# Reading a minibinder interface on a YgjP-like protein

A phenylalanine sits on one of the target's helices, in a site that mixes leucines and valines with glutamines and arginines. The target is a bacterial YgjP-like metallopeptidase domain-containing protein, and an 86-residue minibinder faces it mainly with three strands.

Target sequence: MSSLIYLQGYPESVLQQVQQLIDKRQLARVLQQRYPDGHTINSDKALYDFTQDIRQRYLRNAQPLSKVLYDSKIRVMKHALGLHTAISRVQGGKMKAKAEIRVATLFRQAPEPFLRMIVVHELAHLREKDHNKAFYQLCCHMEPNYHQFEFDTRLWLTQQHLEGREG

Starting binder: MNIKEGIEDFRRKSKAIVKAAKGKPDAIVYMILMLKDTKTGEERDNFWARPASQAKAFFKKMDKELEDTKKANGNIDVELHMELKD

Backbone model:
């Protein structure tokens, strides 16, 4: 499998430059310089509170959340279904009064902006089912750096894969 | 490129992207900037992804950061890649 499986859909010039960093063994350094700190959102309770704060600020009228938790059953290595299917999911939309959000446990070790990107992505699905313009506009409204954090998350997952940490 | 030439290249590419992005606020601007200190060999590499609607503000911030870098250390080589994806 190509080391760039998390970067599908990005421009070829971007992929070439990322590959050069990998060949020079510099990808980890770039990520560490940009994101030197981890986070303390380590429990399901903390994850719920983090997510609910964002929901209350931007999505007060959206379907309420019953659960937000880290889920070890989410396997990051399922690349054929796209990144966000591989790292998180939201459930309960059409059949339930309340929704659940689940995040891969790997993200306990990620920089907080990556966790924030995931949570924003799944929260946006409470209003926008498809990854259309309205979906990304909502993501960017909740987090203006959304696209940067997604790109950097994909770089981070690439590095985790190279080190054999993603599972 | 040296840092002076790098800033000129950045400004030229920034103008081209802003023009190409007219009517495409949700297109994504990608920027890859590689800086190498020619005396120490130290490298700093950064990647950015921004929607085109944020491009002008982003480019203004980057212009200032590059000018500040030039003032602080004129011994910087630059490699710059910028692209707009619709």
């Amino acid at each position: 499998m190509s080391s760039l499986i998390y970067l599908q859909g990005y421009p070829e010039s971007v992929l070439q430059q990322v590959q050069q960093l990998i060949d020079k063994r510099q990808l980890a350094r770039v990520l560490q310089q940009r994101y030197p700190d981890g986070h303390t959102i380590n429990s399901d309770k903390a994850l719920y509170d983090f997510t609910q704060d964002i929901r209350q600020r931007y999505l007060r009228n959206a379907q309420p959340l019953s659960k937000v938790l880290y889920d070890s059953k989410i396997r990051v290595m399922k690349h054929a279904l796209g990144l966000h299917t591989a790292i998180s999911r939201v459930q309960g939309g059409k059949m339930k009064a309340k929704a659940e959000i689940r995040v891969a446990t790997l993200f306990r070790q990620a920089p907080e902006p990556f966790l924030r990107m995931i949570v924003v992505h799944e929260l946006a699905h409470l209003r926008e089912k498809d990854h259309n313009k309205a979906f990304y506009q909502l993501c960017c409204h909740m987090e203006p750096n959304y696209h940067q954090f997604e790109f950097d998350t994909r770089l981070w997952l690439t590095q985790q894969h190279l080190e054999g940490r993603e599972g | 490129m040296n840092i002076k030439e790098g800033i000129e290249d950045f400004r030229r590419k920034s103008k081209a992207i802003v023009k190409a992005a007219k009517g495409k606020p949700d297109a994504i601007v990608y920027m890859i900037l590689m800086l190498k200190d020619t005396k120490t060999g130290e490298e700093r590499d950064n990647f950015w992804a921004r929607p085109a609607s944020q491009a002008k503000a982003f480019f203004k911030k980057m212009d200032k950061e590059l000018e500040d870098t030039k003032k602080a250390n004129g011994n910087i080589d630059v490699e710059l890649h910028m692209e707009l994806k619709d």

All structures here, and all verdicts on whether binding rises, falls or holds, are computed rather than measured. Each mutant is built on the incumbent, the best design so far, and compared with it. Residues belong to the binder unless marked as the target's.

## The rim of the site

Q: P51 rests on target H147, while K85 touches target P11 and hydrogen-bonds to the backbone of target G9. What do P51R and K85V do together?

A: The pair is predicted to be neutral, so the incumbent stays. R51 adds contact with target C140 and a hydrogen bond to target H147. V85 keeps only target P11, and the backbone-to-backbone bond between A49 and target Q148 disappears. Gains and losses may cancel.

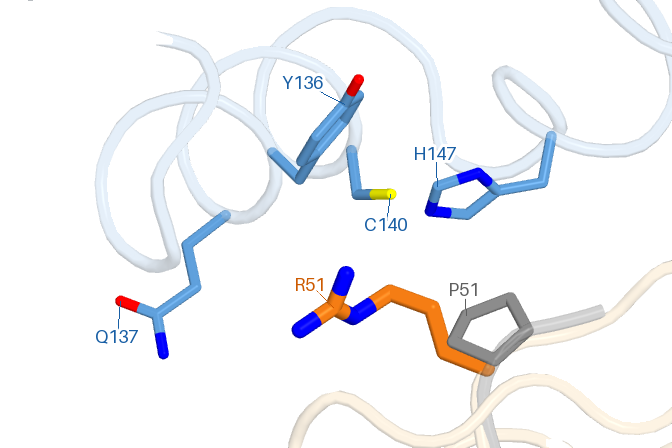
P51R beside target C140 and H147, with the old side chain gray, the new one orange and target residues blue. Each close-up shows one of several predicted models, with close polar atoms joined by dashes; some don't hold up in repeat predictions, and the text doesn't count them.

Q: D26, in a loop, lies against target K133. How does D26Y fare?

A: It is predicted to be harmless, but is not kept. Tyrosine retains that contact and hydrogen-bonds to target Q137, which apparently adds little.

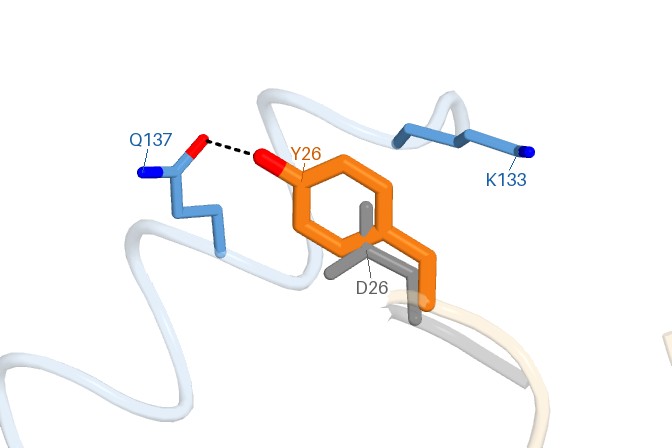
D26Y with target K133 and Q137.

## Strand 2 and its neighbor

Q: F47 nestles among target Q17, V18, L21 and F151, with its backbone bonded to target R34 and Q148. What follows from F47Y?

A: Predicted affinity is far lower, and the mutant cannot be placed reliably on the target. Tyrosine adds only a hydroxyl, which may be costly to bury in this largely nonpolar pocket.

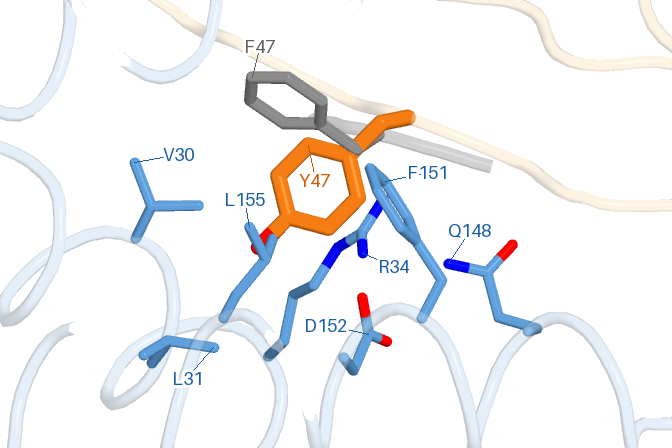
F47Y among target V30, R34, F151 and L155.

Q: D45 touches target L21 and forms a salt bridge with target R29. What does D45P do?

A: It is predicted to be beneficial, and this mutant becomes the incumbent. Proline gives up the salt bridge and lies against target L21, Q26 and V30, while H81 gains a hydrogen bond to target S13. A rigid, nonpolar ring probably suits this leucine and valine patch better than a carboxylate does.

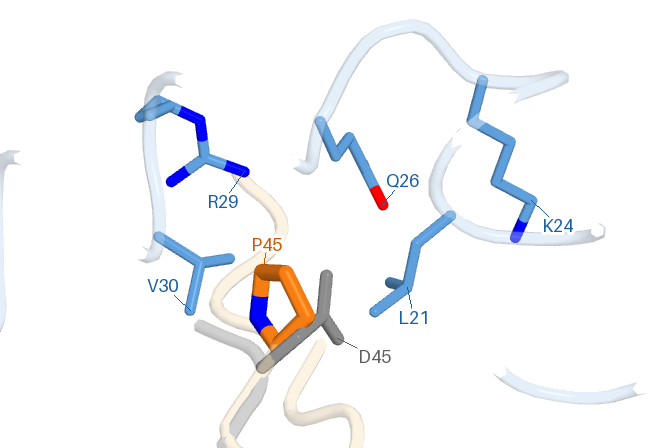
D45P near target L21, Q26, R29 and V30.

Q: Y30, on strand 1, covers target Y10, P11 and V14, and F47 now meets target L21, F151 and L155. What happens with Y30D plus F47Y?

A: The combination is predicted to be severely damaging. No trustworthy bound arrangement emerges. Both substitutions bring polar groups to nonpolar surfaces, a plausible cause, though their shares cannot be separated.

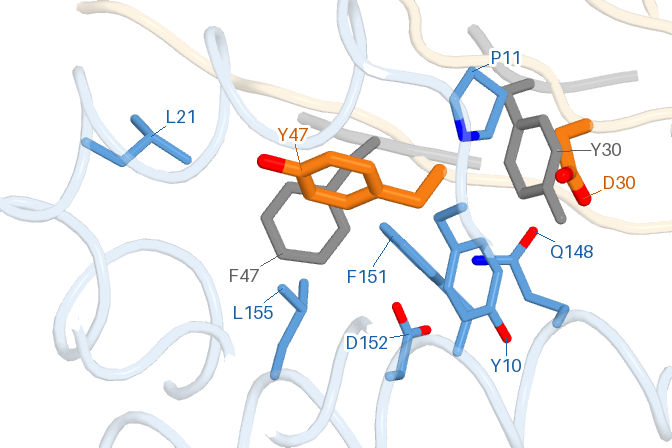
F47Y and Y30D with target Y10, P11, L21 and F151.

Q: On strand 2, R44 grazes target R29 and W48 leans on target Q148. How do R44H and W48V compare?

A: The mutant is superior by the score, and both substitutions carry forward. H44 has no lasting target contact, and V48 only brushes target Q148. R50 moves its hydrogen bond from target Q148 to target N145. These contacts do not clearly explain the gain, and neither substitution can take sole credit.

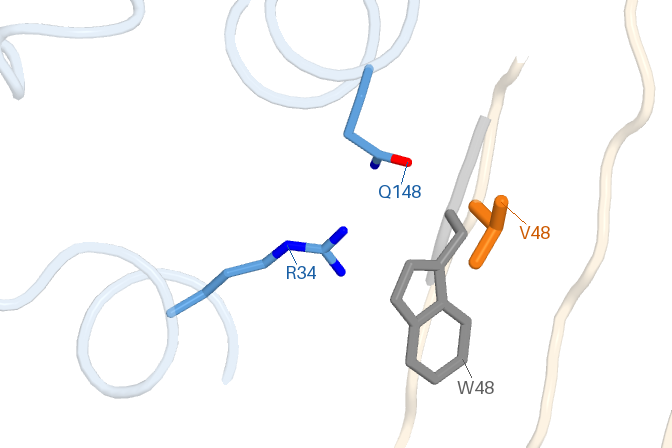
W48V beside target R34 and Q148.

Q: The ring of Y30 still spans target Y10, P11 and V14. What is the effect of Y30G?

A: It is predicted to be strongly deleterious. Glycine scarcely reaches target P11 and V14, and the binder shifts. I28 leaves target H147 for target Y10 and P11, while D26 loses target K133 and Q137. The ring seems to help hold the sheet in position.

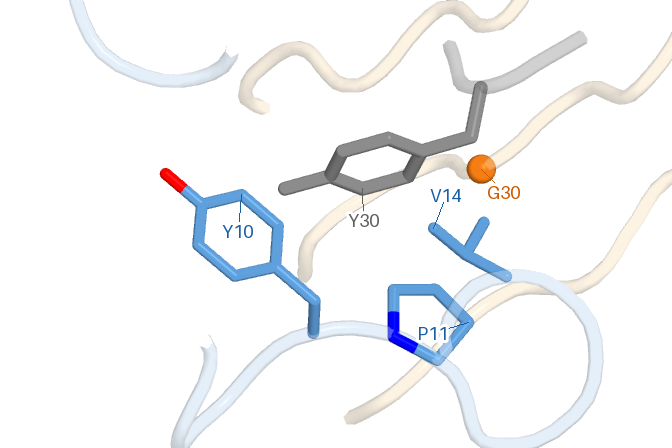
Y30G facing target Y10, P11 and V14.

Q: In this incumbent, F47 contacts target V18, L21 and F151. What does F47Y do here?

A: Predicted affinity is lower. This time the complex can be modelled, with tyrosine hydrogen-bonding to the backbone of target Q17 and touching target Q17, L21 and F151, but no longer V18. The new bond presumably fails to repay the cost of accommodating the hydroxyl.

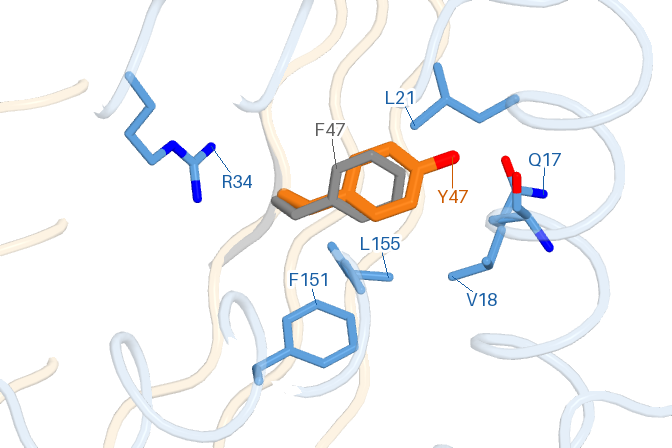
F47Y amid target Q17, V18, L21 and F151.

## The ends of the strands

Q: E83, on strand 3, touches target P11 and hydrogen-bonds to target S13. Where does E83A rank?

A: It is inferior by the score. Alanine keeps target P11 but cannot bond to the serine. Y30 also loses target P11, and A49 its backbone pairing with target Q148. Despite some new contacts elsewhere, the glutamate's polar link appears to be missed.

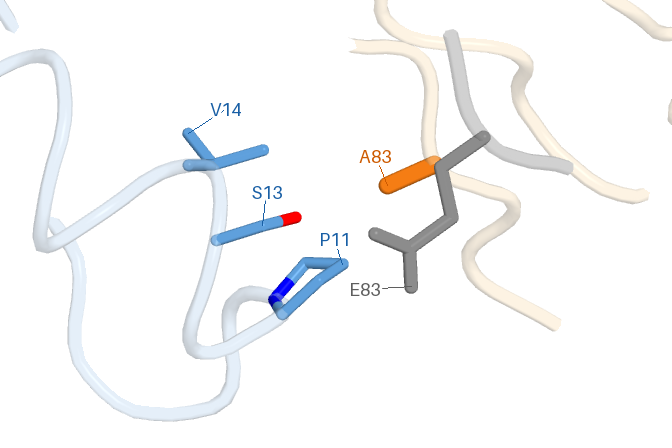
E83A next to target P11, S13 and V14.

Q: P51, on strand 2, sits against target H147. What about P51L?

A: This substitution is predicted to be harmful. Leucine keeps that contact and adds target C140, so the contacts do not explain the loss. Arginine was tolerated here alongside K85V, which suggests proline is not strictly required.

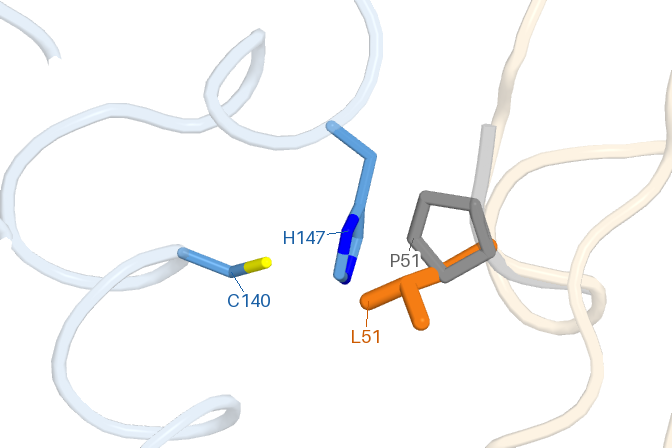
P51L with target C140 and H147.

Q: R50 hydrogen-bonds to target N145, while L84 on strand 3 has no persistent target contact. What comes of R50M with L84I?

A: Together they are predicted to be tolerated, leaving the incumbent unchanged. M50 loses the bond and just skims target H147, and I84 remains off the interface. The bond to target N145 looks dispensable.

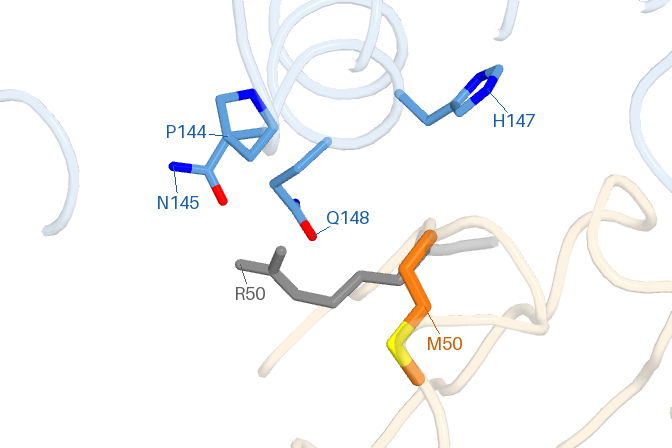
R50M near target P144, N145, H147 and Q148.

## Across the face of the sheet

Q: I32, on strand 1, contacts target V14 and Q17. How does I32F fare?

A: Predicted affinity is higher, making this mutant the incumbent. The ring lies against target Q17 and L21, trading away target V14. It may extend the nonpolar cluster that P45 and F47 form around target L21.

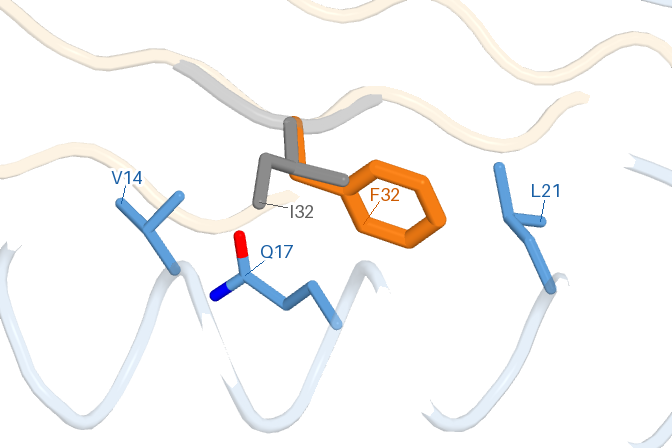
I32F alongside target V14, Q17 and L21.

Q: F32 and F47 both touch target Q17 and L21, and F47 also reaches target V18 and F151. What do F32A and F47V do?

A: The mutant is far inferior by the score. A32 touches only target Q17, and V47 packs only against target F151, although its backbone bonds to target R34 and Q148. Neither reaches target L21, so the smaller side chains probably leave the interface underfilled.

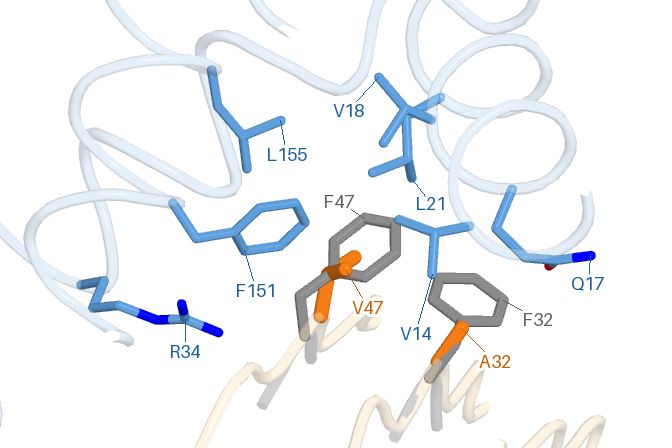
F47V and F32A with target Q17, V18, L21 and F151.

Q: I28 on strand 1 meets target H147, and H81 on strand 3 meets target Q17. What results from I28Y plus H81T?

A: The pair is predicted to be very harmful. Y28 still touches target H147 and T81 hydrogen-bonds to target Q17, but D26 loses target K133 and Q137. The bulkier tyrosine might displace the nearby loop, though neither substitution is tested alone.

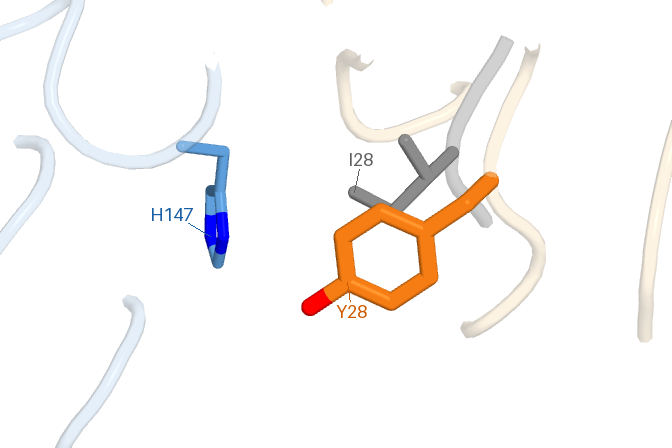
I28Y against target H147.

Q: F32 lies on target Q17 and L21, while A49 touches target F151 and pairs backbones with target Q148. How do F32M and A49S perform?

A: Predicted affinity is about the same, so neither is adopted. M32 contacts target V14 and Q17, and S49 preserves alanine's contacts. Position 32 therefore seems to need neither a ring nor contact with target L21, given a suitably shaped nonpolar side chain.

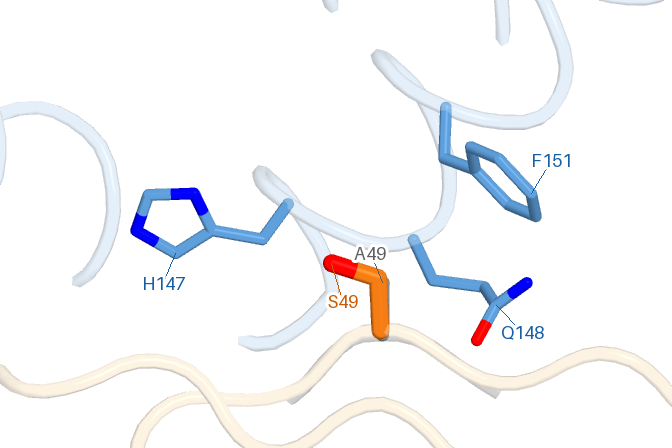
A49S beside target H147, Q148 and F151.

Q: A49 holds those contacts with target Q148 and F151, and R50 bonds to target N145. What happens with A49T and R50P?

A: This mutant is predicted to be highly deleterious. T49 still hydrogen-bonds to target Q148, but the backbone-to-backbone pairing is gone, and P50 makes no stable target contact. Because the bond to target N145 seemed dispensable earlier, likelier causes are proline distorting the strand, threonine's branch crowding it, or both.

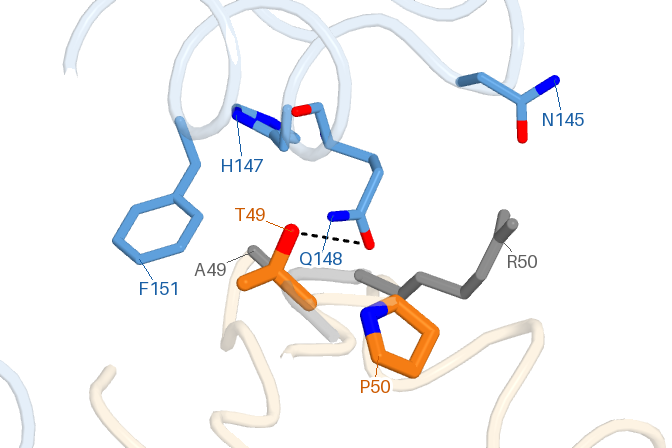
A49T and R50P with target N145, H147, Q148 and F151.

## The whole interface

The best design carries I32F, R44H, D45P and W48V. It is far superior to the start by the score, and its interface is predicted with confidence.

Final binder: MNIKEGIEDFRRKSKAIVKAAKGKPDAIVYMFLMLKDTKTGEEHPNFVARPASQAKAFFKKMDKELEDTKKANGNIDVELHMELKD

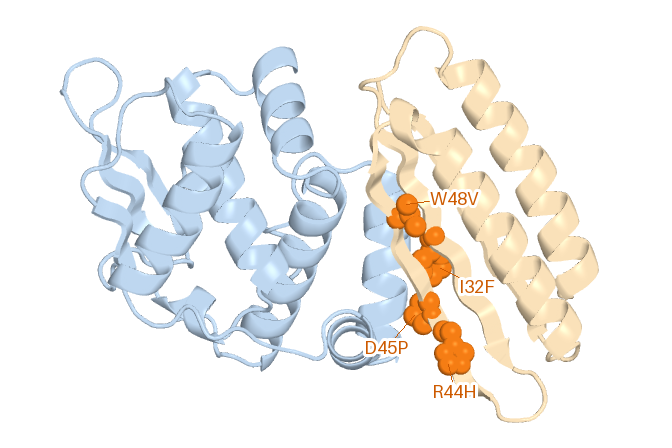
The final complex, with the target pale blue, the binder pale orange and side chains that differ from the start as orange spheres.

The predictions favor a well-filled nonpolar center. Phenylalanine at 47 fits among target V18, L21 and F151, proline at 45 covers target L21 and V30, and tyrosine at 30 spans target Y10, P11 and V14. Position 32 suits phenylalanine, with methionine a possible alternative.

Around that center, they favor a small residue at 49, with its backbone paired to target Q148, and glutamate at 83 reaching target S13. Histidine at 44 and valine at 48 are favored as a pair, while positions 26, 50 and 85 appear more permissive.

They disfavor a hydroxyl on the ring at 47, glycine at 30, alanine at 83 and leucine at 51. The combinations to avoid are Y30D with F47Y, small side chains at both 32 and 47, I28Y with H81T, and A49T with R50P.